# A nanobody against a Bacteroidota DUF2007 domain-containing protein

Target sequence: MEDVKLVFTGSAIEASFIAEILEENGIPFILRDTLDESIIAGWASGSPEDSGLIYVENNDFAKADEVIKVYLSTR

Starting nanobody: QVQLQESGGGLVQAGGSLRLSCAASGSTFTPLEDGWYRQAPGKEREFVAGIYQGGITNYADSVKGRFTISRDNAKNTVYLQMNSLKPEDTAVYYCAVEMPRRGRWYRPSGAEFDYWGQGTQVTVSS

Modelled complex:
């Protein structure tokens, strides 16, 4: 397994749409919801606009970044 | 196998500052999350601060504004800057990391740290 790199930060809803697109393109990813994690843990809440994080392996970063940019430019 | 070593603990007067360090060895991967926890005698271990890969941070309400977590990826080291220390901050402080793993698409909430340090004592006197 290659190391992973953050490819997207945004809302949890937008991150879930992007995750679906990455799945359709055969790109493995890790999706985190930092706001949900902070609420359950009882610590400070994060910003909803920055709570969705997507990581991909370094080998997939360029393709994932391109796919995400196309999506964001056409929505 | 990741090994974590805390340093920088000690005795300090109330209002003082300390900087804790946690150096990781045994892995070439950058952690998905680093955390600091603390445990005072007779109390449960509690969350202090966390940092996600990419820089998003979280803090317990009791330390917010006084403590700052940061990470140096080149040194594979996470730091906790503790300012305006109070006697209530007296505890053993532990660092913890979560490493990336294949096949995890969605992560349920709740910190599941893979590796923990041995702890460093912080004592704040009045």

The site on this DUF2007 protein spans the N-terminus, a strand carrying Ile30, Leu31 and Arg32, a neighbouring strand with Leu53 and Tyr55, helical Thr34, Glu37 and Ser38, and the loop from Trp43 to Gly46. Numbering is sequential along each chain, with no antibody scheme. Every structure and binding verdict here comes from computation rather than measurement. Each mutant is built on the running best and compared with it.

## Arg32 and the Trp43 loop

With E33K in CDR1 and R102Q in CDR3 installed, the nanobody is predicted to be a superior binder. Glu33 pairs with target Arg32 but sits near the like-charged Glu37. Lys33 reverses that arrangement and also packs on target Trp43. Gln102 keeps the arginine's contact with target Met1 but gives up its salt bridge to Glu57. The two mutations share the credit and carry forward.

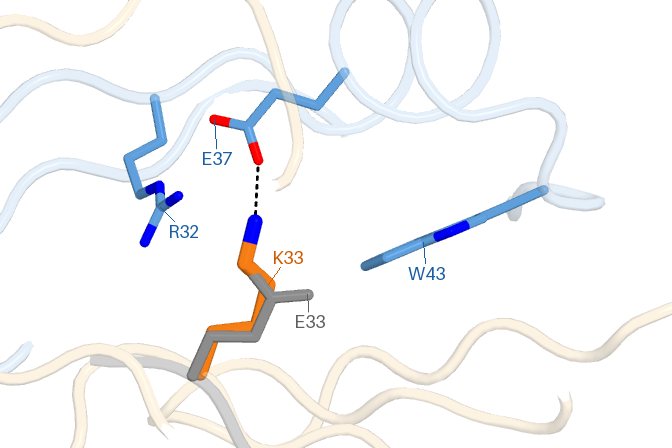
E33K beside target Arg32, Glu37 and Trp43, with the old side chain gray, the new one orange and the target blue. Here and below, any dashes link polar atoms that lie close in one sampled model; the text counts only contacts that most of the models share.

On this prediction, Y59W in CDR2 makes binding stronger, and it joins the running best. Both residues form a backbone hydrogen bond with target Ala44, but the larger indole also packs against it, a likely source of the gain. Binder Asn58 now engages target Ser38 and Ser45. The Lys33 salt bridge disappears, so it seems dispensable.

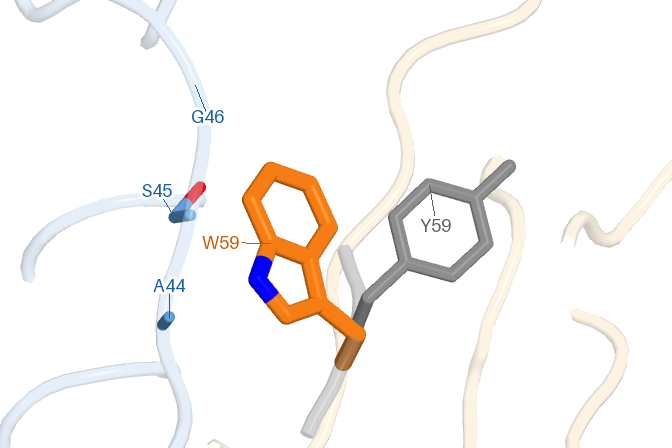
Y59W with target Ala44, Ser45 and Gly46.

In a word, the prediction for N58V in CDR2 with R104W in CDR3 is neutral. Val58 keeps the packing on target Trp43 and Ser45 but cannot hydrogen-bond to Ser38. Arg104 has no stable partner, and Trp104 only grazes target Phe29. The running best is unchanged.

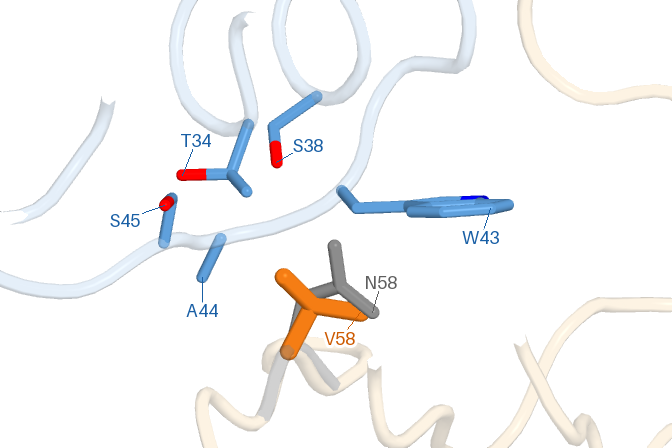
N58V among target Thr34, Ser38, Trp43, Ala44 and Ser45.

With N58D and the CDR3 mutation G110L, the modelled binder is far inferior. Asp58 retains the bond to target Ser38 but brings negative charge to an already acidic protein. Gly110 brushes target Arg32, whereas Leu110 finds no lasting contact, and binder Arg107 and Pro108 leave target Leu31 and Ile30. Either the charge or a displaced CDR3 could be responsible.

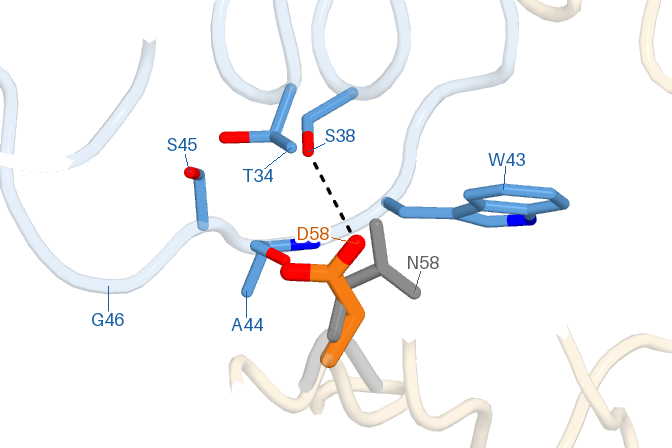
N58D near target Ser38, Trp43, Ala44 and Ser45.

## The N-terminus and the strands

T28V with L32K, both in CDR1, is expected to make binding much weaker. The mutant cannot be placed on the target with confidence. Thr28 only skims target Asp3, whereas Leu32 rests on Ile30 and Tyr55. A lysine on that hydrophobic patch, near target Arg32, is the likelier culprit, though the mutations are not separated.

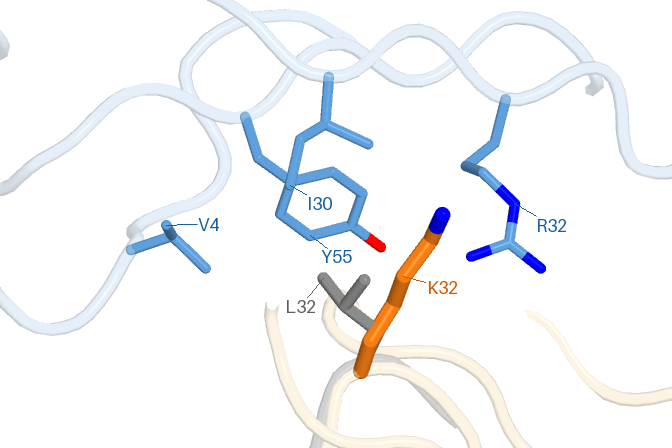
L32K, laid onto the earlier design's pose, with target Val4, Ile30, Arg32 and Tyr55.

For F29L in CDR1 together with N58V and R104W, the computed verdict is better, and all three carry forward. The latter pair is neutral by itself, so F29L makes the difference in this background. Binder Phe29 covers target Met1, Glu2 and Asp3, while Leu29 packs only on Asp3. Val58 keeps Trp43 and Ser45, Trp104 settles on target Pro28, and binder Pro100 and Phe113 reach Met1 and Trp43. The smaller side chain may let CDR3 seat more fully.

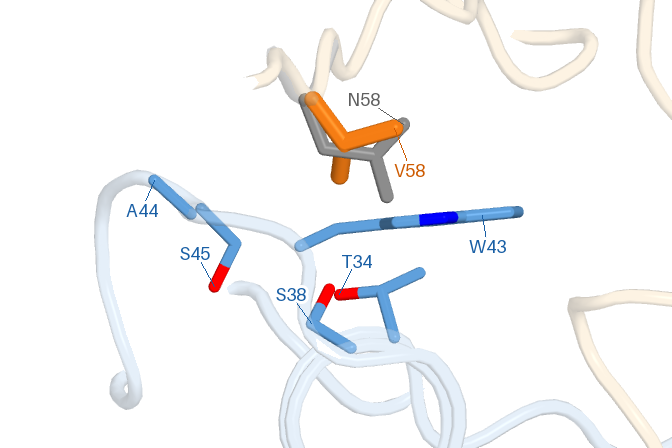
N58V with target Ser38, Trp43 and Ser45.

With I56V in CDR2 and G110K installed, the model gives a roughly equivalent binder. Valine, although a methyl group shorter, still packs on target Thr34 and Leu53. Lys110 loses the glycine's faint contact with target Arg32 and Glu37 and forms no stable salt bridge. Neither mutation is kept.

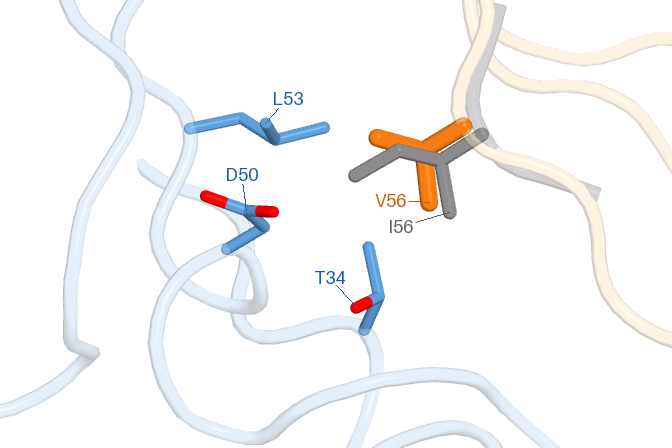
I56V beside target Thr34, Asp50 and Leu53.

L29H combined with Y52R in CDR2 is predicted to weaken binding greatly, leaving no reliable model of the complex. Leu29 packs only on target Asp3, but Tyr52 lies against Arg32, Thr34, Glu37 and Leu53 and hydrogen-bonds to Glu37. Arginine could in principle pair with Glu37, yet it removes the ring and puts positive charge near Arg32. The histidine may also contribute.

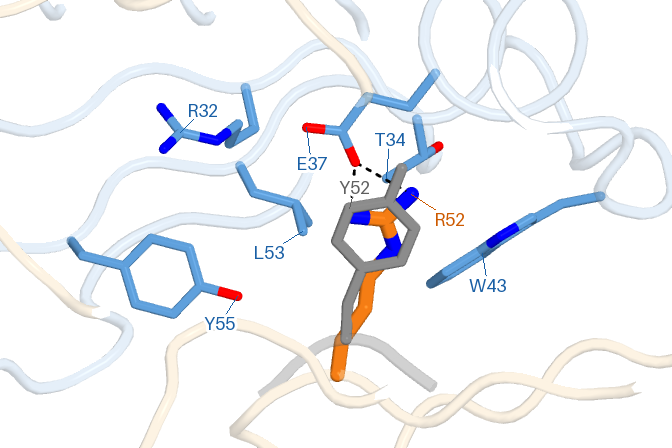
Y52R amid target Arg32, Thr34, Glu37 and Leu53.

The prediction for L29Y with Y106M in CDR3 comes down to one word: worse. Tyr29 extends from target Asp3 to Met1 and Glu2 and hydrogen-bonds to the Met1 backbone. Met106 trades a faint touch on target Phe29 and Leu31 for one on Ile30, and binder Trp59 stops packing on Ala44. As with phenylalanine, wider coverage of the N-terminus does not bring a better result.

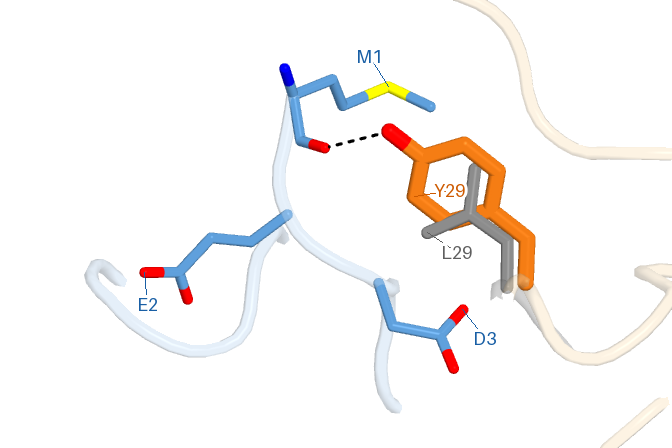
L29Y against target Met1, Glu2 and Asp3.

## CDR2 and CDR3 around the helix

With L29S and the reversions V58N and W59Y, the nanobody is expected to be a far inferior binder. Ser29 swaps packing on target Asp3 for a hydrogen bond, while binder Thr30 loses one to the same residue. Asn58 keeps target Trp43 but not Ser45. Tyr59 only grazes Ala44, without the tryptophan's backbone bond or packing. Both ends of the interface appear to loosen.

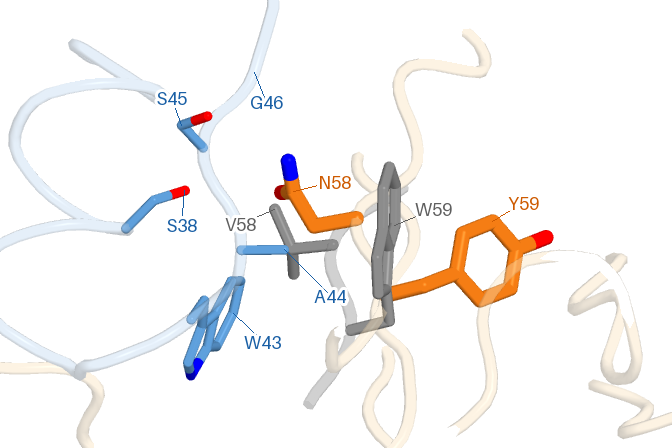
V58N and W59Y along target Trp43, Ala44, Ser45 and Gly46.

On this prediction, I56V with Q102P strengthens binding, and the mutant becomes the running best. Val56 again preserves the contacts with target Thr34 and Leu53. Gln102 now only brushes target Met1, whereas Pro102 packs on it and may stiffen CDR3. That makes proline the more plausible cause, but neither mutation is tested alone.

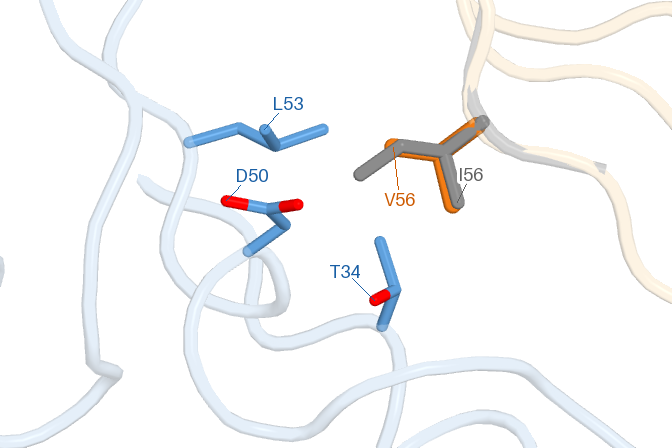
I56V with target Thr34, Asp50 and Leu53.

Put briefly, the forecast for R107Q with F113M, both in CDR3, is much worse. Arg107 packs on target Leu31, while Gln107 instead makes a backbone hydrogen bond to Arg32. Met113 fails to replace the phenylalanine ring on target Trp43, and binder Lys33 leaves Trp43 too. The lost packing probably outweighs the new bond and a restored salt bridge from Lys33 to Glu37.

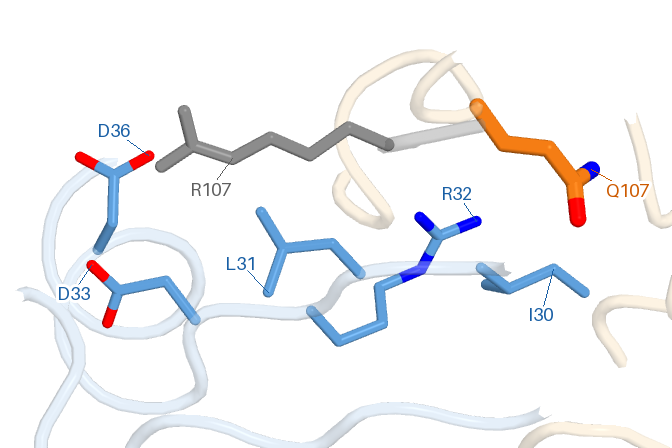
R107Q beside target Ile30, Leu31, Arg32 and Asp33.

With G110S alone, the predicted binder is about equivalent, so glycine stays. Gly110 lightly touches target Glu37 and Trp43, while Ser110 makes a backbone hydrogen bond to Arg32. Binder Lys33 regains its salt bridge and Ala111 meets Trp43. These added contacts bring no clear benefit, for reasons the model does not reveal.

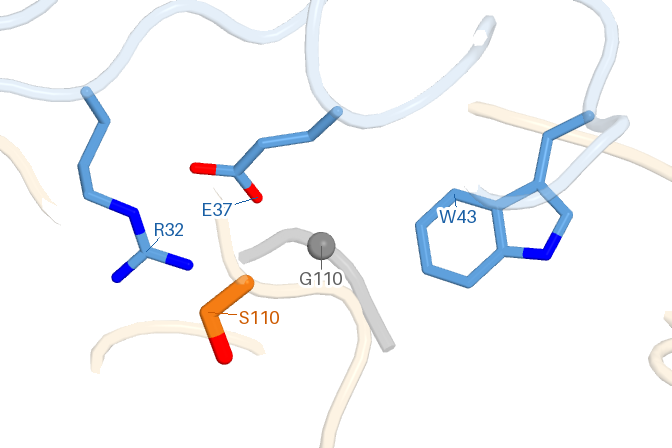
G110S near target Arg32, Glu37 and Trp43.

## The CDR2 face and its neighbours

Y52L, Q53L and W104R together are computed to make binding far weaker. Leu52 keeps target Thr34 and reaches Trp43, but loses Leu53 and the hydrogen bond to Glu37. The binder's new Leu53 retains the glutamine's backbone bond and packing with target Tyr55 and adds Val4. Arg104 only skims target Pro28, where tryptophan packs. Binder Val56 also loses its partners, suggesting that CDR2 is unseated.

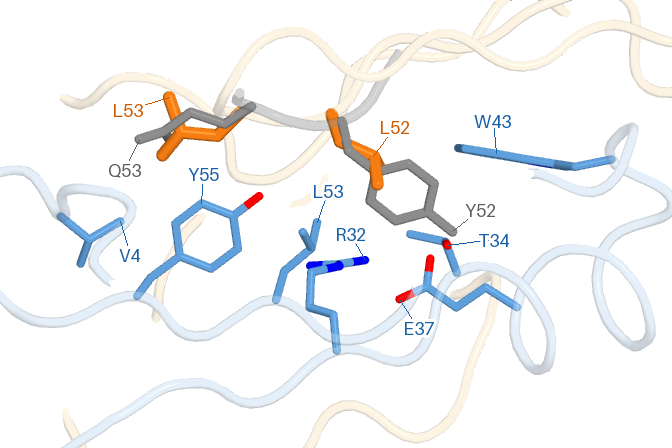
Y52L and Q53L with target Val4, Thr34, Glu37, Trp43, Leu53 and Tyr55.

In short, the prediction for K33T with G54I in CDR2 is far worse. Thr33 replaces the repulsion from target Arg32 with a hydrogen bond, but gives up Trp43. Ile54 packs on target Leu6, which glycine scarcely touches, and on Leu53. However, binder Tyr52 and Val56 lose Leu53, and Gln53 loses its backbone bond to Tyr55. The added bulk may wedge CDR2 away from the strand.

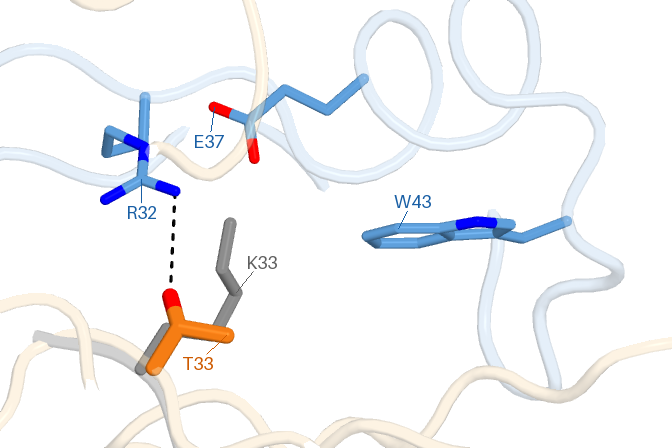
K33T beside target Arg32, Glu37 and Trp43.

With W59P and P102F installed, the model predicts a much poorer binder. Proline has neither an indole nor a backbone NH, and position 59 loses its hydrogen bond to target Ala44 along with its packing on Ala44 and Ser45. Phe102, despite its size, makes only marginal contact with target Met1, where proline packs. Both losses plausibly count.

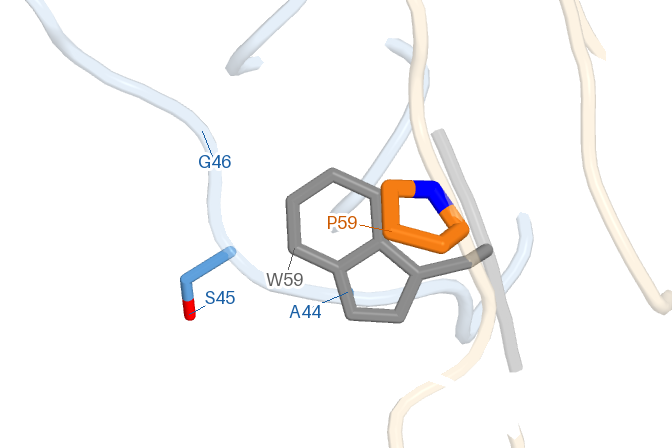
W59P with target Ala44, Ser45 and Gly46.

Y52L with the reversion V56I is expected to leave binding far weaker. Leu52 again trades target Glu37 and Leu53 for Trp43. Ile56 keeps Leu53 but loses Thr34, and binder Trp59 stops packing on Ala44 and Ser45. Isoleucine serves well at 56 in earlier designs, so the missing tyrosine is the likely cause.

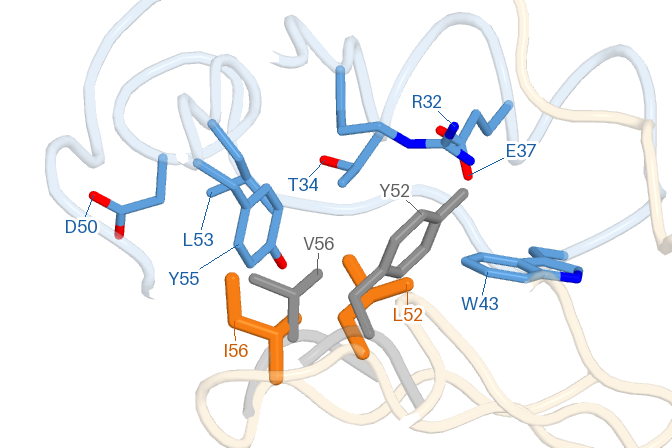
Y52L and V56I among target Thr34, Glu37, Trp43 and Leu53.

Summed up, the prediction for Y52G, T57V and V58A, all in CDR2, is much worse, and no trustworthy bound arrangement emerges. Glycine removes the side chain that spans target Thr34, Glu37 and Leu53, and alanine shortens the one resting on Trp43 and Ser45. Thr57 has only slight contact with Ser45 and Gly46, so the two truncations probably matter more.

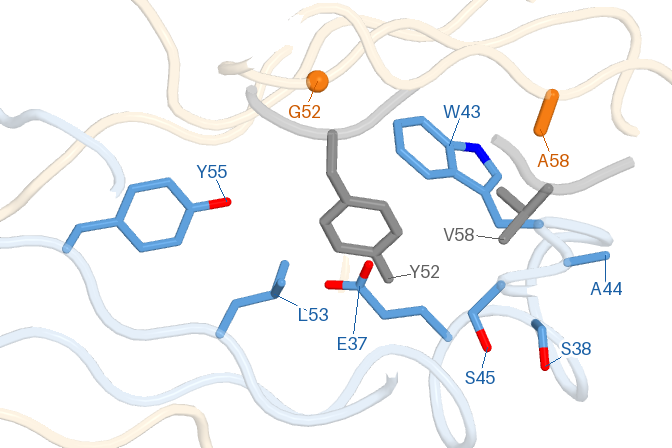
Y52G and V58A with target Glu37, Trp43, Ser45 and Leu53.

## What the target wants

The best design overall carries F29L, E33K, I56V, N58V, Y59W, R102P and R104W. Its modelled interface is confident, and it is predicted to bind far better than the starting nanobody.

Best design: QVQLQESGGGLVQAGGSLRLSCAASGSTLTPLKDGWYRQAPGKEREFVAGIYQGGVTVWADSVKGRFTISRDNAKNTVYLQMNSLKPEDTAVYYCAVEMPRPGWWYRPSGAEFDYWGQGTQVTVSS

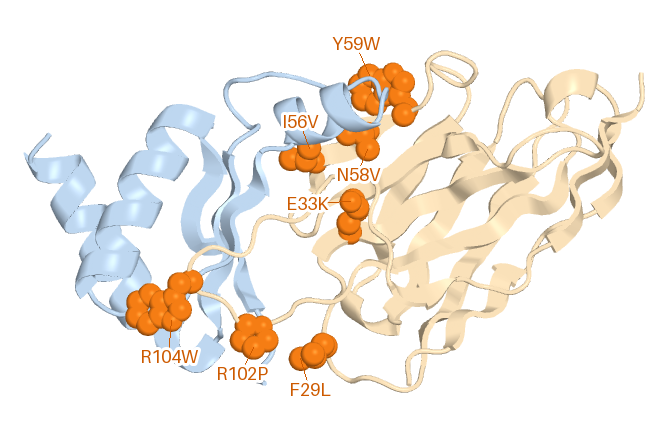
The final complex, with the target pale blue, the binder pale orange and side chains that differ from the start as orange spheres.

The predictions favor a closely packed CDR2. That means tyrosine at binder position 52, bonded to target Glu37, and tryptophan at 59 against Ala44 and Ser45, the clearest gain from a lone mutation. Small branched side chains suit 56 and 58, with glycine at 54 and the backbone of 53 bonded to target Tyr55.

In CDR1 they favor leucine at 29, Thr30 bonded to target Asp3, and a hydrophobic residue at 32 over Ile30 and Tyr55. Binder Lys33, Phe47 and Phe113 pack on target Trp43. In CDR3, Glu98 pairs with target Arg32, Pro100 and Pro102 cover Met1, Trp104 meets Pro28, and Arg107 lies on Leu31.

The predictions argue against replacing Tyr52 or Trp59, placing lysine at 32 or aspartate at 58, adding bulk at 54, and removing the ring at 113, although these warnings mostly rest on combined mutations. An extra hydrogen bond or salt bridge is not expected to make up for lost packing.